Engineer: The target is a DNA-binding response regulator from a Verrucomicrobiota bacterium, possibly just one domain: MCAQAMKAGAVDFLPKPVRSKKLFDCVERALTRSTEQRRHAAEKNTARRLLDLITPREFEVMQLLITGMLNKQVGGALGITEKTVKCHRGHLMQKLGVTSVAELIGLVRKAQVPPPVRSPTKVA

The starting binder is a nanobody: QVQLQESGGGLVQAGGSLRLSCAASGTDVFILASGWYRQAPGKEREFVATIYLVGDTEYADSVKGRFTISRDNAKNTVYLQMNSLKPEDTAVYYCAVEAFRGRRRGSYRSYWGQGTQVTVSS

The predicted pose of the binder on its target:
């Protein structure tokens, strides 16, 4: 609707209540979309700053927990005791401000970005 | 420093299968997403598949149903199972990751492997 109205120009664009209402609705949707885009970026940056606080060992534990492994299974995969896994789990959850694996998954999703469509061919 | 090592490329007959591997190494490497891209001679690099840390996947339309991306989080390794290969799949396949190094603010970067050749003969 918005793109079509702008693309069509002023040929049938009259200051009628119906068309003025459609233009107002189009502007409101664009503003809502812009606000949502800024919110998503802020959430991503916040989640990434929190992830910067965890240690390499805590990340190793985290990436196995989010696949559904139990603490004992995580310990077996990493070659450490279940007690050590619980310690790392407690620390990483406290640092990230989460209380469940479901919340942890949600936080990690907020931090994700797609891999690039093209490789960087030029130095930044 | 994050380093990516691709393996598993080669020559295969049309209809055949290959499995590519990409192992990530480096101190304090946290991988949030891994993907495969390919570049055929004379063409731009194109997206093939992505797997996110939480397990979600995405595929290019041209490979859906034939290719499967997976990963082993304990080994920091991502795989691409390629079935029903076609001559059009001939390309250099690149592994790419979106990752960061722990304890460093603003350390998110994209990293790329050197590529592995896949050749599908008709």
């Amino acid at each position: 609707m918005c793109a079509q109205a702008m693309k069509a120009g002023a040929v049938d664009f009259l200051p009628k209540p119906v068309r003025s209402k459609k233009l107002f609705d189009c502007v409101e949707r664009a503003l809502t979309r812009s606000t949502e885009q800024r919110r998503h970026a802020a959430e991503k940056n916040t989640a990434r700053r929190l992830l910067d606080l965890i240690t390499p060992r805590e990340f190793e534990v985290m990436q196995l927990l989010i696949t559904g492994m139990l603490n004992k299974q995580v310990g077996g995969a990493l070659g450490i005791t279940e007690k050590t896994v619980k310690c790392h789990r407690g620390h990483l959850m406290q640092k990230l401000g989460v209380t469940s694996v479901a919340e942890l998954i949600g936080l990690v999703r907020k931090a994700q970005v797609p891999p690039p469509v093209r490789s960087p061919t030029k130095v930044a | 420093q994050v380093q990516l090592q691709e393996s598993g490329g080669g020559l295969v007959q049309a209809g055949g299968s290959l499995r590519l591997s990409c192992a990530a190494s480096g101190t304090d490497v946290f991988i949030l997403a891994s993907g495969w891209y390919r570049q055929a001679p004379g063409k731009e690099r194109e997206f093939v598949a992505t797997i996110y840390l939480v397990g979600d996947t995405e595929y290019a339309d041209s490979v859906k149903g034939r290719f499967t991306i997976s990963r082993d989080n304990a080994k920091n390794t991502v795989y691409l199972q390629m079935n029903s290969l076609k001559p059009e799949d001939t390309a250099v396949y690149y592994c790419a990751v979106e990752a960061f190094r722990g304890r460093r603010r603003g350390s998110y970067r994209s990293y790329w492997g050197q590529g592995t050749q896949v050749t599908v003969s008709s």

How does it sit?

Analyst: All structures and binding outcomes here are computed, with no confirmation by measurement. In the binder's CDR1, Phe30 rests against target Pro56 and Phe59. In CDR2, Leu53 and Val54 cover a hydrophobic patch including target Phe59, Ile66, Ile105 and Val108, while binder Asp56 pairs with target Arg109. CDR3 reaches target Arg48, Leu51 and Asp52, and the framework meets target Gln63 and the proline-rich tail.

Engineer: Does the variant with Ile31Trp and Ser34Ile bind more tightly than the start?

Analyst: No; predicted binding is far weaker. In CDR1, Ile31 only grazes target Phe59, and binder Ser34 has no stable contact. The variant has no reliable pose, so crowding by the larger side chains is only a guess.

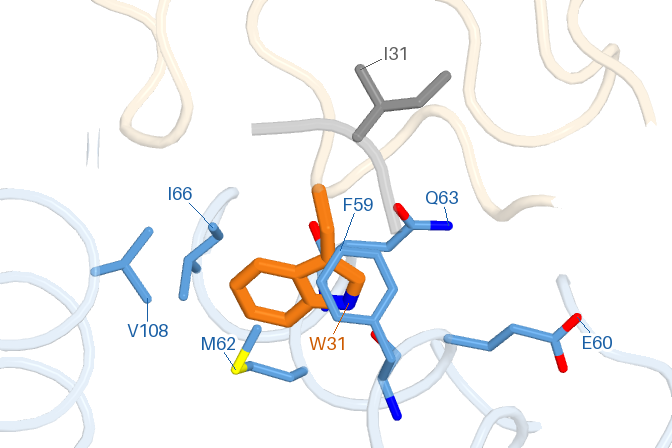
Ile31Trp is laid onto the earlier pose near target Phe59, Gln63 and Ile66, with the old side chain gray, the new orange and target residues blue. Only one of the repeated predictions is pictured each time, with dashes for its possible hydrogen bonds; the discussion ignores those that don't recur across predictions.

Engineer: Is Tyr52Leu with Tyr108Phe deleterious to binding?

Analyst: No, it is predicted to be neutral, so the start remains the current lead. Leucine keeps tyrosine's CDR2 contact with target Gln112. In CDR3, Phe108 retains target Arg48 and adds Leu51, and binder Glu98 gains a salt bridge to that arginine. Neither tyrosine hydroxyl appears essential here.

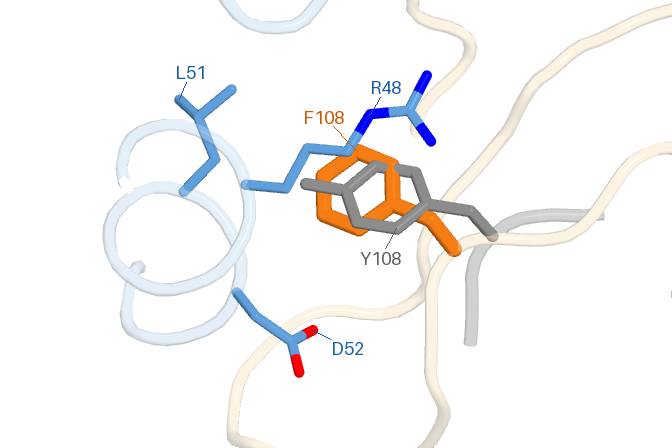
Tyr108Phe is shown with target Arg48, Leu51 and Asp52.

Engineer: Is binding impaired by Val54Ala with Tyr108Trp?

Analyst: No, predicted binding is preserved. Alanine gives up valine's close fit against target Ile105, Val108 and Arg109, while tryptophan adds contact with target Leu51 and a hydrogen bond to Asp52. Loss and gain may cancel, and neither replacement is kept.

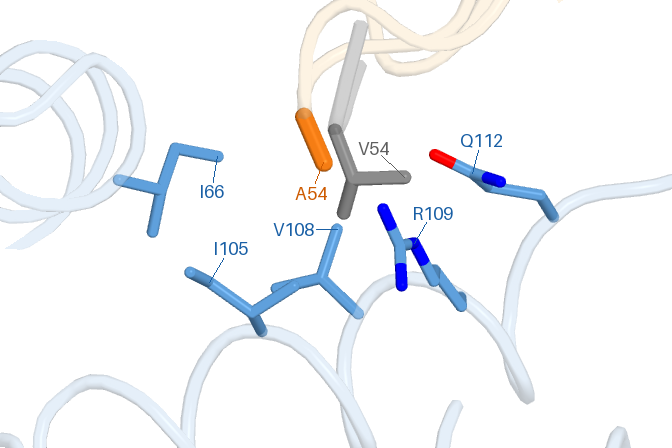
Val54Ala is shown with target Ile105, Val108 and Arg109.

Engineer: Should Phe30Leu with Asp56Leu be considered a downgrade?

Analyst: Yes, a large predicted downgrade, with no dependable pose. The pair removes both the ring lying against target Pro56 and Phe59 and the charge paired with target Arg109. Either loss could be responsible.

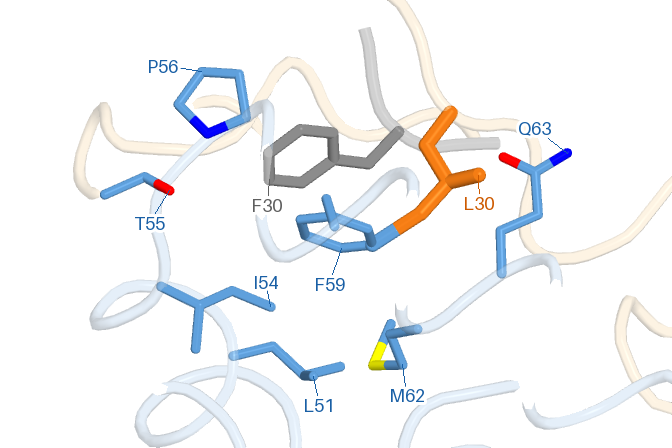
Phe30Leu is shown with target Pro56 and Phe59.

Engineer: Does the variant with Val29Pro and Phe30Ile bind more tightly?

Analyst: No; modelled binding is weaker. Proline, replacing a valine with no stable contact, only brushes target Phe59. Isoleucine keeps target Phe59 but loses Pro56, and binder Arg103 loses its backbone hydrogen bond to target Asp52. A ring may span this surface better, though proline could also distort CDR1.

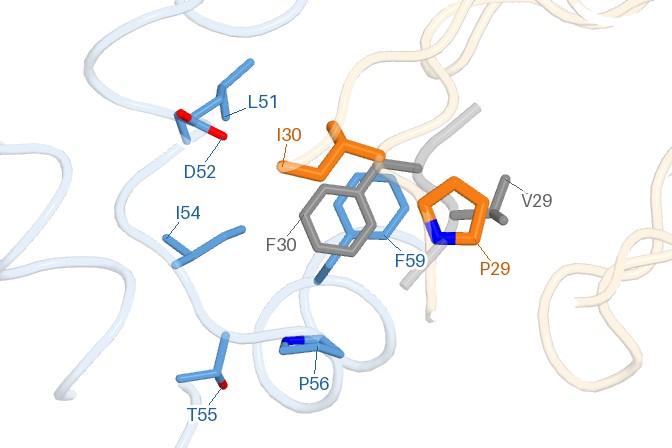
Phe30Ile and Val29Pro are shown with target Asp52, Pro56 and Phe59.

Engineer: Is Phe30Trp with Ser110Met deleterious?

Analyst: No, it is computed to be neutral, and is not adopted. Tryptophan covers target Pro56 and Phe59 as phenylalanine does, consistent with a preference for aromatics. Binder position 110, in CDR3, has no lasting contact either way. The pose shifts, gaining contacts with target Gln112 while shedding some with Thr55, Val113 and Pro116.

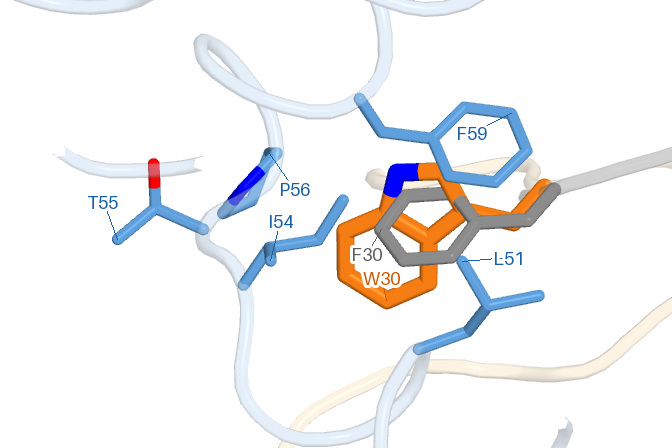
Phe30Trp is shown with target Pro56 and Phe59.

Engineer: Is binding impaired by Leu32Lys with Tyr52Leu?

Analyst: Yes, severely in the prediction, and no trustworthy pose emerges. Binder Leu32, in CDR1, lightly touches target Arg48, Leu51, Ala111 and Gln112. Since Tyr52Leu is tolerated in another pairing, suspicion falls on lysine, which would bring positive charge near an arginine and nonpolar side chains.

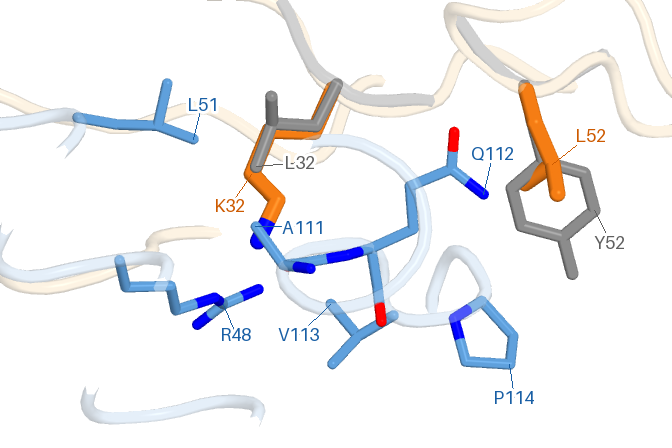
Leu32Lys and Tyr52Leu are laid onto the earlier pose near target Arg48, Leu51 and Gln112.

Engineer: Is Ser34Gly with Leu53Phe a downgrade from the current lead?

Analyst: Yes, a predicted downgrade. Glycine just skims target Pro115. Phenylalanine trades target Phe59 for Met62 and gains a backbone hydrogen bond to Gln112, but CDR3 loses packing against target Leu51 and its backbone bond to Asp52. The larger ring or the more flexible glycine may alter how the loops settle.

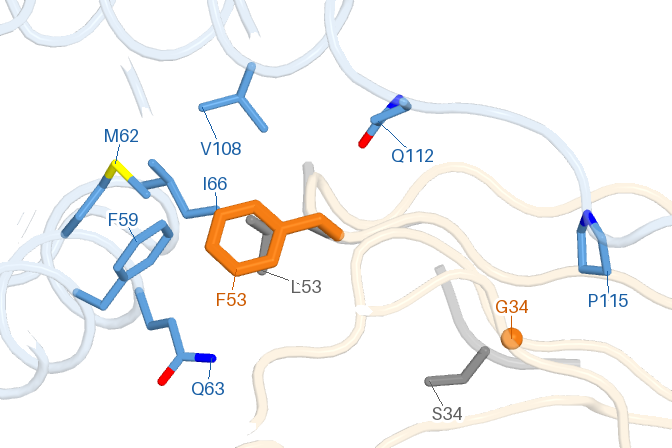
Leu53Phe and Ser34Gly are shown with target Phe59, Met62, Gln112 and Pro115.

Engineer: Does the variant with Ala33Thr and Ser110Tyr bind more tightly?

Analyst: Yes, it is predicted to bind more tightly, and becomes the current lead. Neither original residue has a stable contact. Now threonine brushes target Gln112, Val113 and Pro115, and tyrosine lies against target Pro116, a favorable pairing of aromatic ring and proline. Binder Leu53 also gains a backbone hydrogen bond to target Gln112, and binder Glu98 a salt bridge to target Arg48. Either replacement, or both, could account for the gain.

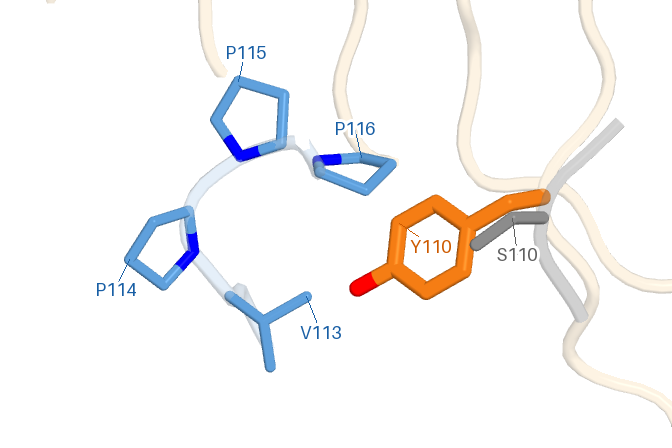
Ser110Tyr is shown with target Val113, Pro114, Pro115 and Pro116.

Engineer: On that background, is Leu53Phe with Arg104His deleterious?

Analyst: Yes, the prediction is deleterious. Phenylalanine adds contacts with target Met62 and Gln63, yet binder Asn73 loses its hydrogen bonds to that glutamine. In CDR3, histidine drops arginine's faint contact with target Asp52. The extra bulk may cost more in neighboring bonds than it earns in packing.

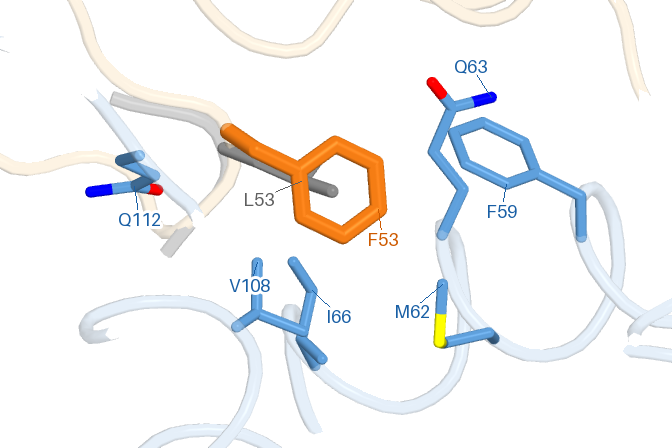
Leu53Phe is shown with target Phe59, Met62, Gln63 and Ile66.

Engineer: Is binding impaired by Tyr52Leu with Arg103Gly?

Analyst: Not at all; predicted binding is enhanced, and both join the current lead. Leucine still meets target Gln112, and glycine, like the arginine before it, only grazes the area around target Asp52. The gains lie elsewhere: binder Phe30 adds target Glu60 and Gln63, and binder Arg105 settles against target Asp52. Glycine may let CDR3 relax, but its effect is not isolated.

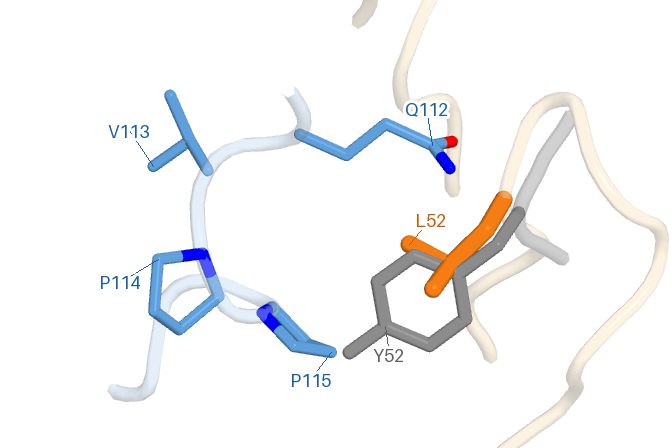
Tyr52Leu is shown with target Gln112, Val113 and Pro115.

Engineer: Should Thr33His with Tyr108Glu count as a downgrade?

Analyst: Yes, a steep one in the prediction. In the current lead, binder Thr33 hydrogen-bonds to the backbone of target Val113, and binder Tyr108 to target Asp52. Both bonds disappear. Glutamate forms a salt bridge with target Arg48, but may be unwelcome so near the target's acidic Asp52.

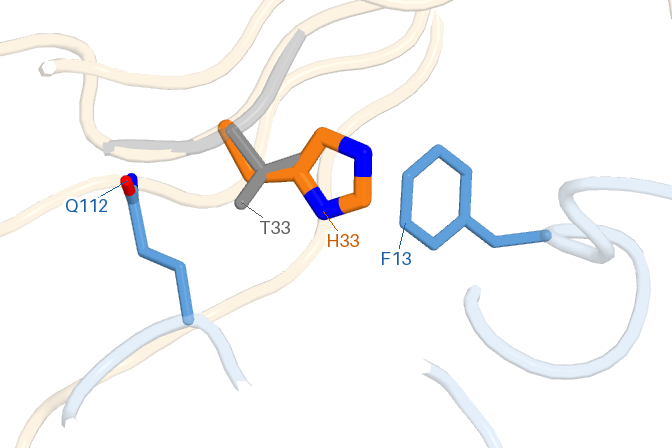
Thr33His is shown near target Phe13 and Gln112, with the old binder laid onto the new pose.

Engineer: Does the variant with Val54Glu and Gly106Glu bind more tightly?

Analyst: No; computed binding is far weaker. Binder position 54 loses target Ile105, Val108 and Arg109, plausibly because a carboxylate suits that largely nonpolar patch poorly. In CDR3, position 106 loses its light touch on target Asp52, which may repel glutamate. The pose shifts, and binder Arg105 and Tyr108 also release that aspartate.

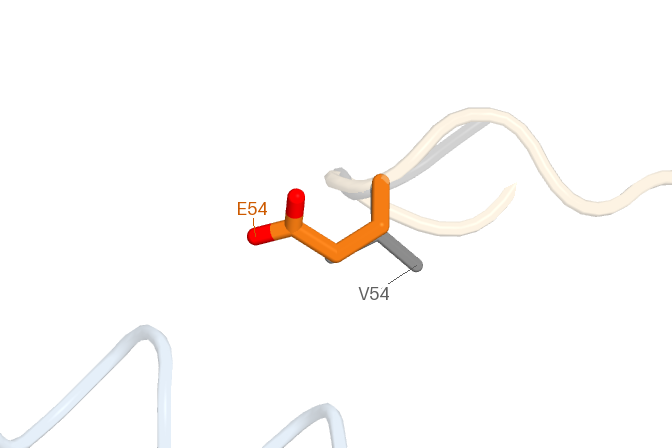
Val54Glu is shown with the old binder laid onto the new pose and no target residue near enough to draw.

Engineer: Is Leu53Ile with Glu98Asp deleterious?

Analyst: Yes, it is expected to weaken binding. Aspartate preserves the salt bridge to target Arg48. Isoleucine picks up target Gln63 but loses Val108 and the backbone bond to Gln112, and binder Phe30 loses its added contacts. Branching nearer the backbone may fit poorly, though the shorter acid could also pull on the interface.

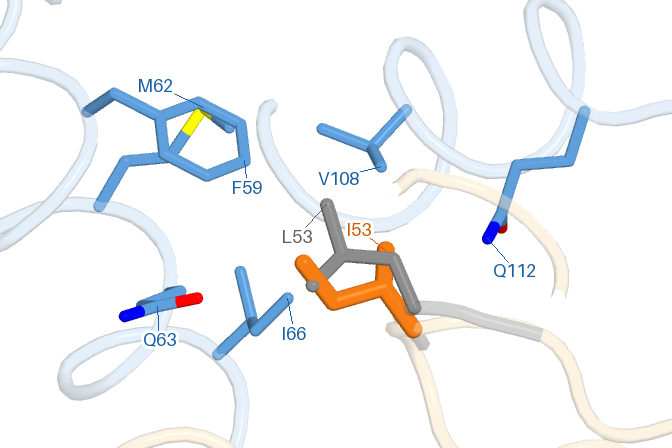
Leu53Ile is shown with target Phe59, Gln63, Val108 and Gln112.

Engineer: Is binding impaired by Asp28Gly with Phe100Arg?

Analyst: No, modelled binding is preserved, and the current lead stands. Glycine loosens CDR1's contact with target Pro56. In CDR3, arginine exchanges packing against target Phe59 for a salt bridge with target Asp52, which may offset the losses.

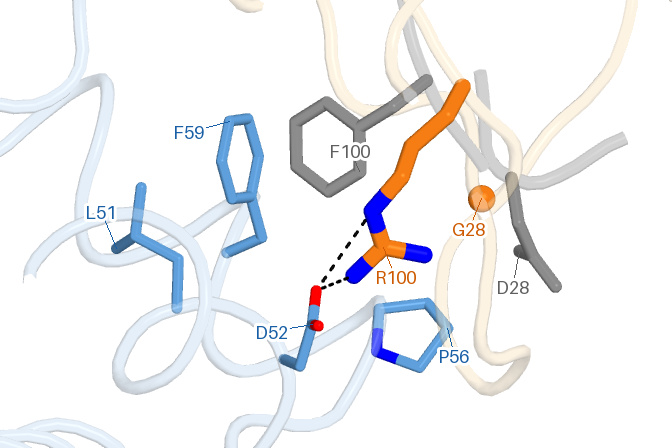
Phe100Arg and Asp28Gly are shown with target Asp52, Pro56 and Phe59.

Engineer: Is Leu32Tyr with Leu53Phe a downgrade?

Analyst: Yes, a major predicted downgrade. Both binder leucines lie near target Phe59 and Gln112, so two added rings might crowd that region. Without a credible pose, contacts cannot settle the cause.

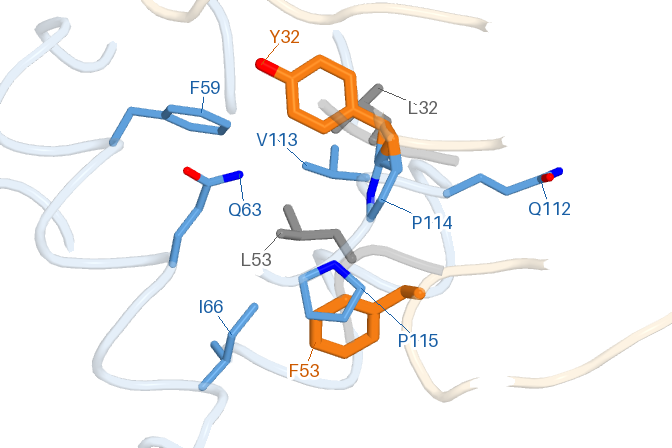
Leu53Phe and Leu32Tyr are shown with target Phe59, Ile66 and Gln112.

Engineer: Does the variant with Thr33Gln and Tyr110Trp bind more tightly?

Analyst: No; predicted binding is weaker. Glutamine loses threonine's bond to the backbone of target Val113, perhaps because it is too long. Binder Tyr110 no longer has a stable contact in the current lead, and tryptophan makes none either, so its part is unclear.

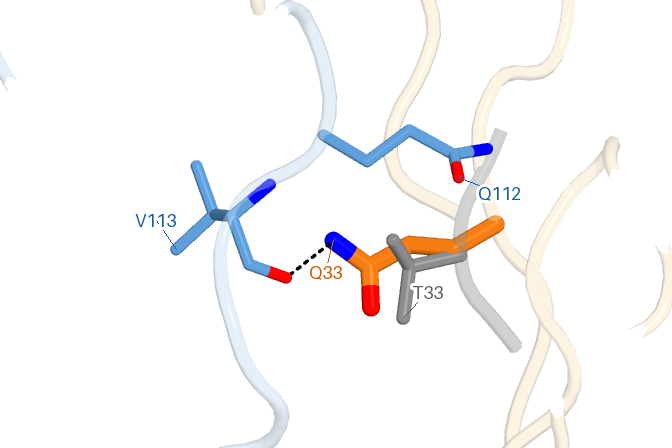
Thr33Gln is shown with target Gln112 and Val113.

Engineer: Which design is best overall?

Analyst: The one carrying Ala33Thr, Tyr52Leu, Arg103Gly and Ser110Tyr. It is predicted to bind far better than the start, with moderate confidence in its interface: QVQLQESGGGLVQAGGSLRLSCAASGTDVFILTSGWYRQAPGKEREFVATILLVGDTEYADSVKGRFTISRDNAKNTVYLQMNSLKPEDTAVYYCAVEAFRGGRRGSYRYYWGQGTQVTVSS

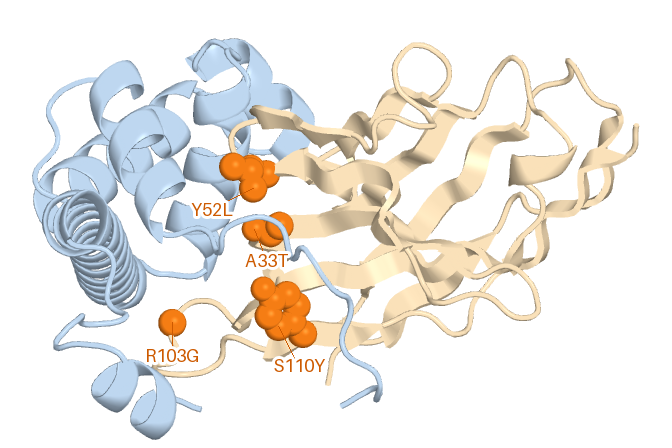
The final complex shows the target in pale blue, the binder in pale orange and the changed side chains as orange spheres.

Engineer: What does this target want from a binder?

Analyst: The predictions favor a closely fitted hydrophobic center: an aromatic at binder position 30 over target Pro56 and Phe59, leucine at binder 53 against target Phe59, Ile66 and Val108, and a small nonpolar residue at binder 54.

Around that center, the favored design pairs binder Thr33 with the backbone of target Val113, binder Asn73 with target Gln63, and the binder's acids at 56 and 98 with target Arg109 and Arg48. An aromatic at binder 108 suits the surface by target Arg48 and Asp52. Binder Leu52, Gly103 and Tyr110 belong to favorable pairs, though their separate contributions are unknown.

The predictions disfavor variants with bulk at binder positions 31 and 34, lysine or tyrosine at 32, longer side chains at 33, aliphatics at 30, phenylalanine or isoleucine at 53, or glutamate at 54, 106 or 108. Each warning rests on paired replacements, so blame on any single position remains an inference.